# Side-chain replacements in a minibinder against Nocardia RNA polymerase subunit beta

The target was DNA-directed RNA polymerase subunit beta from Nocardia.

Target sequence: MTSVAAEAQHPSSAAGPSALHTHCEFYRAHGIDARVQVDLGRLIVVANSRLAGLTMPAELATKVRNHLRARQIDLGPVISHPRSKRWTLLVTGNAPNDQVTCARLFRHQVALARSGTQIALPAPTEWHENLRYWVEPPTAPLPSGAVVAQAILDCVAPARQQ

Starting minibinder: GKEAEKTLDEIKKKIKEMVEKGLGKDPESQQKLEDLLKEYTRVGDDDQKIIKNIFGLDKKVQKLVKKYPKNKDYKDILALIREIAANLFFLR

Computed backbone of the complex, before any changes:
């Protein structure tokens, strides 16, 4: 059996609901309350009081990761979006969401997934198209959204932040 | 590819609907916002460029909110821009 014939005989994309549901269960077992969007072949999580997302340019996200690591804090799950060169950091849902803070974040191309916002997760139907992939694993515990939001603001502040 | 273009077309449609829902009572400011939306929704299919344009649009509407703080329409437009941005950033 050749790999071409095996891919043609492996209708994982055609049987997407089963593969999506299995992977959805994997995310849920690790605290990401994933949902299947069968018609779109997509897995999502809906932001709420327990989970939110902060998206930003990948370069900034790397600085934020280094900043937190220097303070003995690891990022949680991190999704890369290579087409836009952005990362989405999954965090607990306590990031500040007031208009002033959101405007400060937006000035630096950072957006918060507020409660009710759908966040697309890497899915088996997407891995061949380089649409989304994990930079930090989905099994990592979620860091505090408030802590990560402050780290972002510290990273974008003028020099002499200390 | 073509899926990204369909998503951008839907975002452009939503922004046009936002403009049509009655933006501000100041005709000059409304015209300026409409010109900005036209410019930012006509940018090509490069995801990075489109995303930068949405943040640029947000920045300009923030200036309108600051200049006219009692105008609820500008605040509503800003909220809609951010809702559209979330759909782009977190679903793509």
């Amino acid at each position: 059996m050749t790999s071409v014939a095996a891919e043609a005989q492996h209708p994982s994309s055609a049987a997407g609901p089963s593969a999506l549901h299995t992977h959805c269960e994997f995310y849920r077992a690790h605290g990401i309350d994933a949902r299947v969007q069968v018609d779109l072949g997509r897995l999502i999580v809906v932001a709420n009081s327990r989970l939110a997302g902060l998206t930003m340019p990948a370069e900034l996200a790397t600085k934020v990761r280094n900043h937190l690591r220097a303070r003995q804090i690891d990022l949680g799950p991190v999704i890369s979006h290579p087409r836009s060169k952005r990362w989405t950091l999954l965090v607990t849902g306590n990031a500040p969401n007031d208009q002033v803070t959101c405007a400060r974040l937006f000035r630096h191309q950072v957006a918060l997934a507020r409660s009710g916002t759908q966040i697309a997760l890497p899915a088996p139907t997407e891995w061949h198209e380089n649409l989304r992939y994990w930079v930090e694993p989905p099994t990592a515990p979620l860091p505090s959204g408030a802590v990560v939001a402050q780290a972002i603001l510290d990273c974008v502040a003028p020099a002499r932040q200390q | 590819g073509k899926e990204a273009e369909k998503t951008l077309d839907e975002i452009k449609k939503k922004i046009k609907e936002m403009v049509e829902k009655g933006l501000g009572k100041d005709p000059e400011s409304q015209q300026k916002l409409e010109d900005l939306l036209k410019e930012y929704t006509r940018v090509g299919d490069d995801d990075q460029k489109i995303i930068k344009n949405i943040f640029g649009l947000d920045k300009k509407v923030q200036k309108l909110v600051k200049k006219y703080p009692k105008n609820k329409d500008y605040k509503d437009i800003l909220a809609l821009i951010r809702e559209i941005a979330a759909n782009l950033f977190f679903l793509r």

All structures and outcomes here were computed, with each mutant judged by how a structure prediction rated its interface and none by experiment.

Mutant 1. The replacements F55W, Q62V, R82L and F90S were made together, and the mutant was far inferior by the score to the starting design, which remained the incumbent. In that design, binder F55 lay against target R86, F106 and Q109, binder Q62 against target A103, and binder R82 against target F106. Binder F90 was the most extensively engaged, touching target G53, T55, T88, A111, L112, A113, T117 and I119. The mutant could not be placed reliably on the target. A small, polar serine would leave much of the ring's space unfilled, which made F90S a plausible cause, but its share could not be separated from the others.

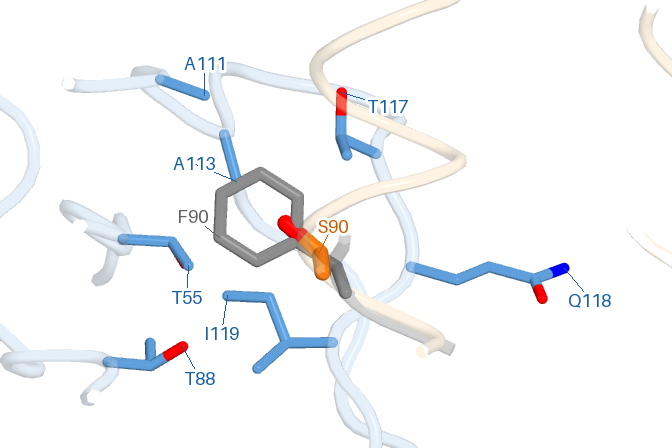
F90S, with the old side chain in gray, the new one in orange and target residues, including T55, T88, A113 and I119, in blue. Here and below, any dashes link polar atoms that lie close in one sampled model; the text counts only contacts that most of the models share.

Mutant 2. F90L was made alone and was predicted to diminish binding, so it was not kept. The leucine still packed against target T55, T88, A113 and I119 and preserved the main-chain hydrogen bond to target A120, but it fell short of G53, A111, L112 and T117. Nearby, binder A85 met target F106, and binder F89 reached target R86 while binder I51 left it. Leucine apparently had suitable hydrophobic chemistry but covered less of this surface than phenylalanine.

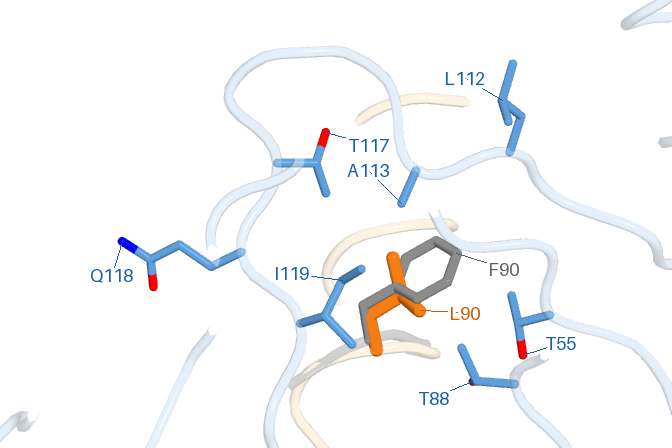
F90L beside target T55, T88, L112, A113, T117 and I119.

Mutant 3. With D47V, F89D and R92K, predicted affinity decreased sharply, and the starting design stayed in place. Binder D47 had only grazed target R83, whereas binder F89 had rested on target T55 and A111. The terminal residue, R92, had formed a backbone hydrogen bond with target R132 while sitting near the like charge of target R83. No dependable model of the new complex emerged. Putting a carboxylate where a ring had covered methyl groups could have been costly, although the other replacements may also have contributed.

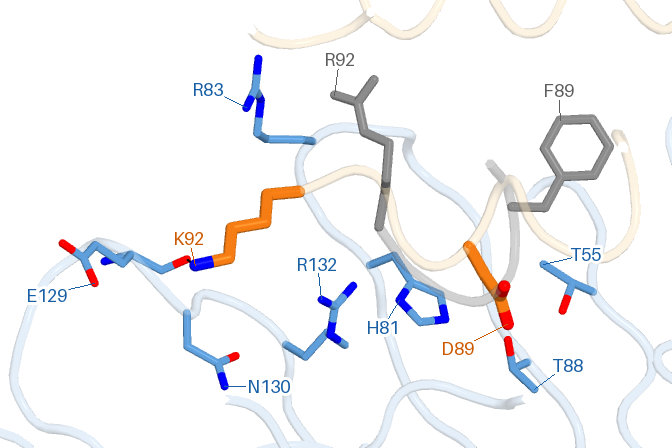
F89D and R92K, shown with target T55, H81, R83, T88 and R132.

Mutant 4. K13E was combined with F90L, giving what was expected to be a weaker binder than the incumbent, and both were discarded. Position 13, in the binder's first helix, made no consistent target contact as either lysine or glutamate. The leucine reproduced the contacts of mutant 2, with the same reduced reach and the same adjustments nearby. F90L was therefore probably enough to account for the decline, and the charge reversal did not rescue it.

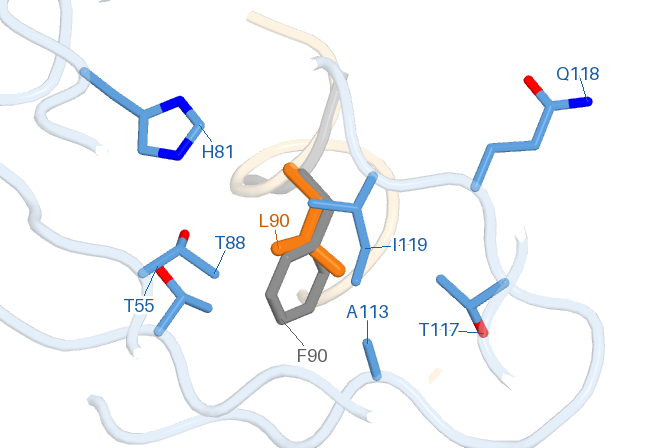
F90L among target T55, H81, T88, A113 and I119.

Mutant 5. The predicted effect of D47S, K52E and F55Y was negative, and the incumbent was unchanged. All three lay in the binder's third helix. D47 and K52 had made only glancing contact with target R83 and Q109, respectively, while F55 had packed against target R86, F106 and Q109. The mutant's position on the target was uncertain. A tyrosine hydroxyl might have fitted poorly at this packed site, but the two changes in charge were also possible causes.

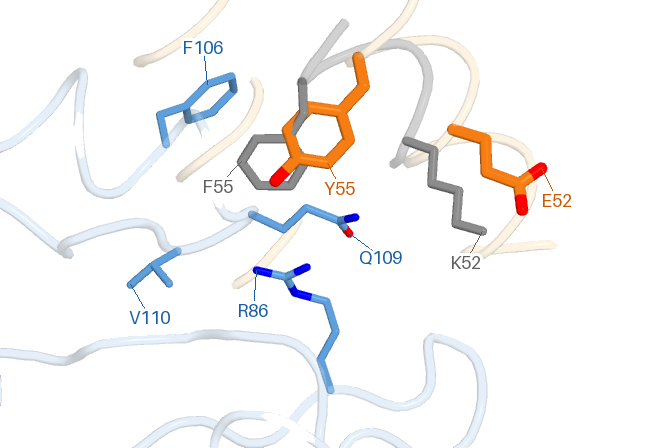
F55Y and K52E near target R86, F106, Q109 and V110.

Mutant 6. F89S on its own was inferior by the score and was set aside. The phenylalanine's packing on target T55 and A111 gave way to hydrogen bonds involving backbone atoms, which linked the serine to target H81, R132 and A120. The binder shifted and picked up contacts with target S84, F106 and R42, but binder F55 lost target R86, and binder F90 lost target G53 and T55. In this setting, the new interactions seemingly did not repay the loss of aromatic packing.

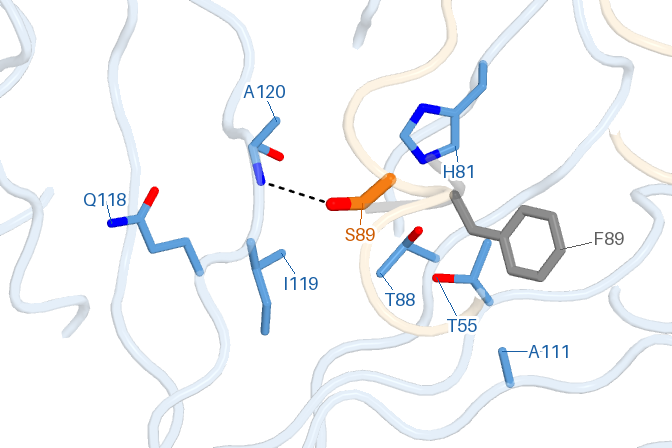
F89S with target T55, H81, A111 and A120.

Mutant 7. R82F, A86V and F90L, all in the fourth helix, were together predicted to boost binding, and this mutant became the incumbent. Binder F82 retained the arginine's contact with target F106 and added target A111. Binder V86 brushed target A111 as well as T117, which the alanine had already grazed. L90 made the same contacts as in mutant 2. Binder I51 moved from target R86 to S84, and binder F55 also left R86, while binder A85 and F89 gained target F106 and R86, respectively. Because F90L alone had been unfavorable, the benefit probably involved R82F, A86V or both, which put more nonpolar surface beside the target's F106 and A111.

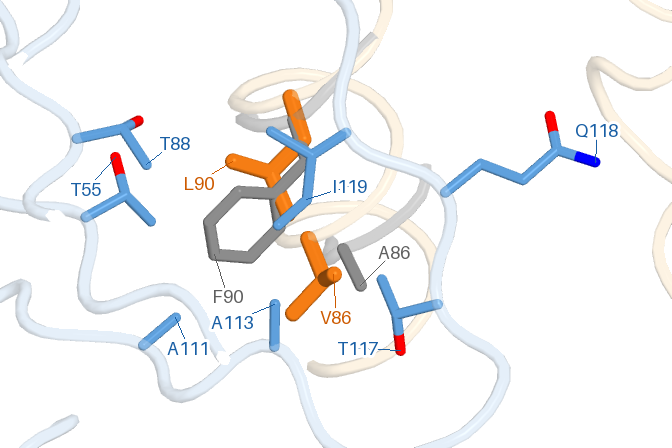
F90L and A86V against target T55, T88, A111, A113, T117 and I119.

Mutant 8. The set K25R, P27A, F55W and F89Y was expected to make a much weaker binder, so mutant 7 remained the incumbent. Binder K25 had lightly touched target Q37, L40 and Q118, and binder P27 had packed on target D39 and L40. Binder F55 had lain on target F106 and Q109, and binder F89 on target T55, R86 and A111. The prediction gave no trustworthy arrangement for the mutant. Enlarging both rings may have crowded the interface, and removing the proline may have loosened the start of the second helix. F55W had also appeared in mutant 1, but neither mutant isolated it.

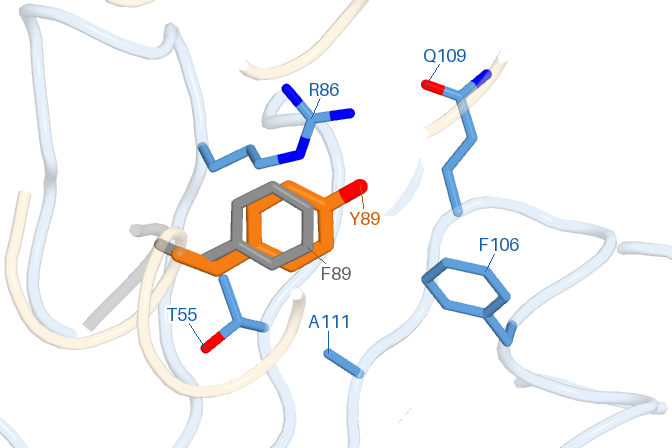
F89Y beside target T55, R86, F106, Q109 and A111.

Mutant 9. F89L and R92K had a strongly negative predicted effect and were not carried forward. In the incumbent, binder F89 covered target T55, R86 and A111, while binder R92 packed against target R83 and made backbone hydrogen bonds with it and with target R132. The mutant's binding mode could not be established. Both replacements looked conservative, yet leucine lacks the flat face of phenylalanine, and lysine lacks the broad guanidinium group of arginine. Either difference could have mattered.

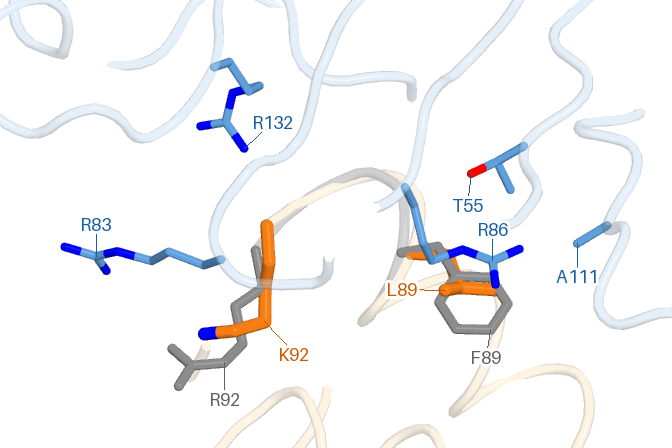
F89L and R92K with target T55, R83, R86, A111 and R132.

Mutant 10. With N53D alone, predicted affinity increased, and the mutant took over as incumbent. Neither residue at this third-helix position touched the target consistently, and the only change noted elsewhere was the loss of the backbone hydrogen bond between binder R92 and target R83. The contacts did not explain the gain. An added negative charge might have suited the arginine-rich target surface from a distance, but that was conjecture.

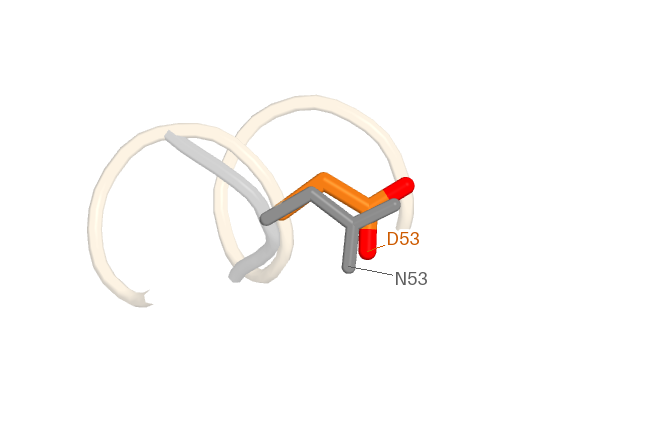
N53D, with no target residue near enough to be drawn.

Mutant 11. G56D together with R92K was predicted to diminish binding greatly, and mutant 10 was retained. Binder position 56 had no steady partner on the target before or after. K92 kept the arginine's backbone hydrogen bond to target R132 and its proximity to the positive charge of target R83, while binder D47 lost its packing on that arginine. So small a change in contacts hardly accounted for the result. R92K had now occurred in three much poorer mutants, which made it suspect, although it had never been tested alone.

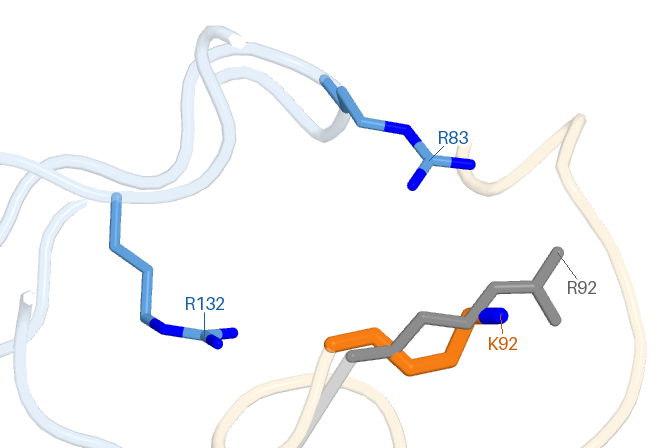
R92K near target R83 and R132.

Mutant 12. G44A, K60L, Y74D and E83L produced a design far superior by the score, and it became the incumbent. Of these binder positions, only 83 had steady target contact: the glutamate's salt bridge to target R114 was exchanged for leucine packing on target F106 and A111. The binder also repositioned. Its D58 formed a salt bridge with target R107, its K75 made a backbone hydrogen bond with the same arginine, and its I51 returned to target R86. Meanwhile, binder A85 left target F106, and binder F89 left target T55 and R86. The three replacements without direct contact may have acted through the binder's own structure or charge, so the gain could not be assigned to the leucine.

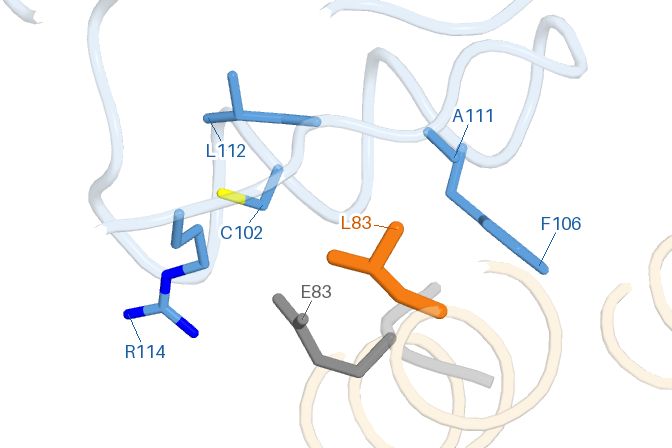
E83L with target C102, F106, A111, L112 and R114, the old binder laid onto the new pose.

Mutant 13. The single replacement K52D caused a large decrease in predicted affinity and was rejected. Neither side chain held a target contact, but the salt bridge from binder D58 to target R107 disappeared. Aspartate is a poor helix former, and here it placed a negative charge next to binder D53, so it may have disturbed the third helix. That reading was consistent with the decline of mutant 5, which included K52E. An acidic residue had been favorable at position 53 but was unfavorable one position earlier.

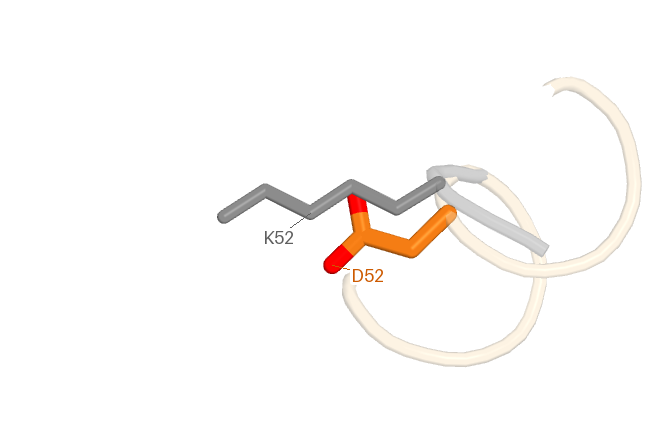
K52D, with no target residue close enough to appear.

Mutant 14. L80W, F82A and R92A were expected to yield a far weaker binder, leaving mutant 12 as the incumbent. Binder L80 had packed on target Q99, whereas the tryptophan found no steady partner. Binder A82 still touched target F106, though with a much smaller side chain. Binder A92 merely grazed target R132, without the arginine's backbone hydrogen bonds to target R83 and R132. The binder shifted, bringing its K75 onto target V100 and its L78 onto target A103 and F106. However, binder D47 lost its packing and salt bridge with target R83, and binder Q48 left target S84. The combination appeared to loosen the hold on the target's R83–S84 loop.

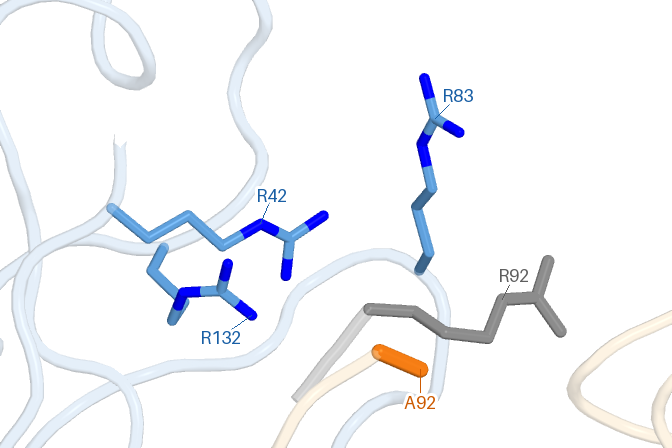
R92A with target R42, R83 and R132.

Mutant 15. For Q48E, F55T and R92Y, the predicted effect was strongly negative, and none was adopted. Binder Q48 had packed on target S84 and K85, binder F55 on target F106 and Q109, and binder R92 had made backbone hydrogen bonds with target R83 and R132. No convincing placement was obtained for the mutant. Threonine offers little of phenylalanine's surface and is less suited to a helix, making F55T a reasonable suspect, but all three replacements altered residues that touched the target.

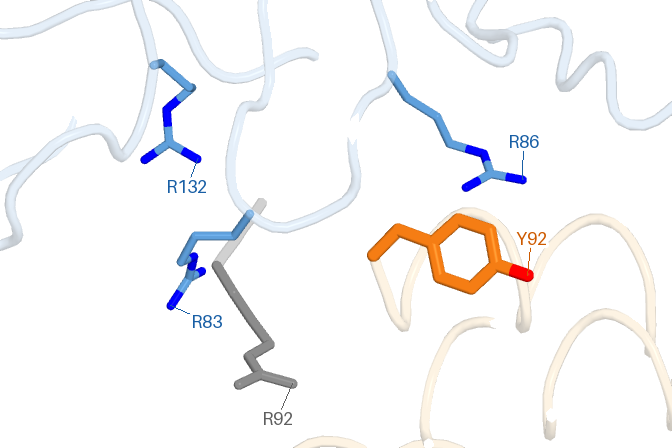
R92Y near target R83, R86 and R132, the mutant laid onto the earlier design's pose.

Mutant 16. L83E and F89S were predicted to boost binding, and the mutant replaced the incumbent. The restored glutamate kept the leucine's packing on target F106 and A111, added packing and a hydrogen bond to the backbone at target L112, and recovered the salt bridge with target R114. Binder V86 gained packing on target A111, and binder N87 on target A113. In this pose, glutamate could apparently use its methylene groups for packing and its carboxylate for polar bonds, although the two replacements were not separated. Binder F89 had already ceased to make steady contact, and the serine made none either. That probably explained why a replacement unfavorable in mutant 6 was tolerated here.

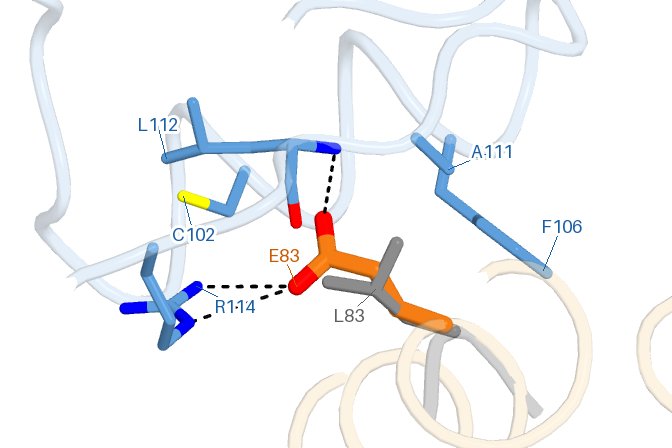
L83E beside target C102, F106, A111, L112 and R114.

Mutant 16 was the best design overall, far superior by the score to the start and with a confidently predicted interface. It carried G44A, N53D, K60L, Y74D, R82F, A86V, F89S and F90L, with position 83 back at its original glutamate.

Final minibinder: GKEAEKTLDEIKKKIKEMVEKGLGKDPESQQKLEDLLKEYTRVADDDQKIIKDIFGLDKLVQKLVKKYPKNKDDKDILALIFEIAVNLSLLR

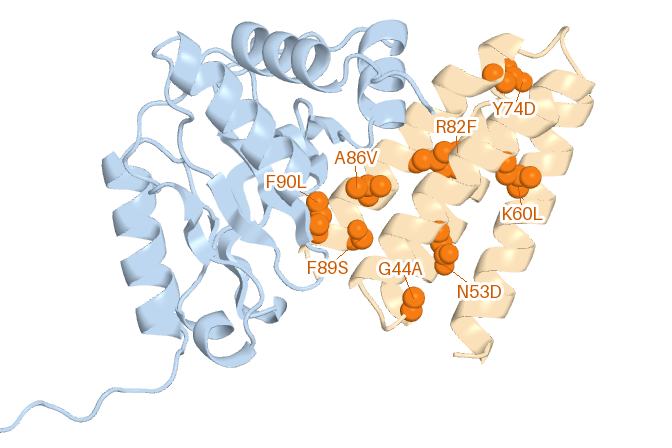
The final complex, with the target in pale blue, the binder in pale orange and the side chains that differ from the start as orange spheres.

The predictions favored a binder whose third and fourth helices covered the target's F106 and A111 with nonpolar surface. Binder F55, F82 and V86 supplied much of it, helped by the stem of E83. Around that center, they favored acidic side chains facing target arginines, with binder D58 and D76 paired to target R107 and binder E83 to target R114. At the edges, binder D47, Q48 and I51 lay along the target's R83–R86 segment, binder L80 met target Q99 and C102, and binder N87 hydrogen-bonded to the backbone of target L112. At the binder's C terminus, L90 packed on target T55 and H81, L91 covered target Q118 to A120, and R92 made a backbone hydrogen bond with target R132.

The predictions argued against aspartate at binder position 52 and against shrinking F90 without accompanying changes. Removing F89 was unfavorable while its ring was engaged, but acceptable once it no longer touched the target. Every mutant that replaced F55 or R92 was inferior by the score, so keeping both was the safer choice, even though neither was ever changed alone.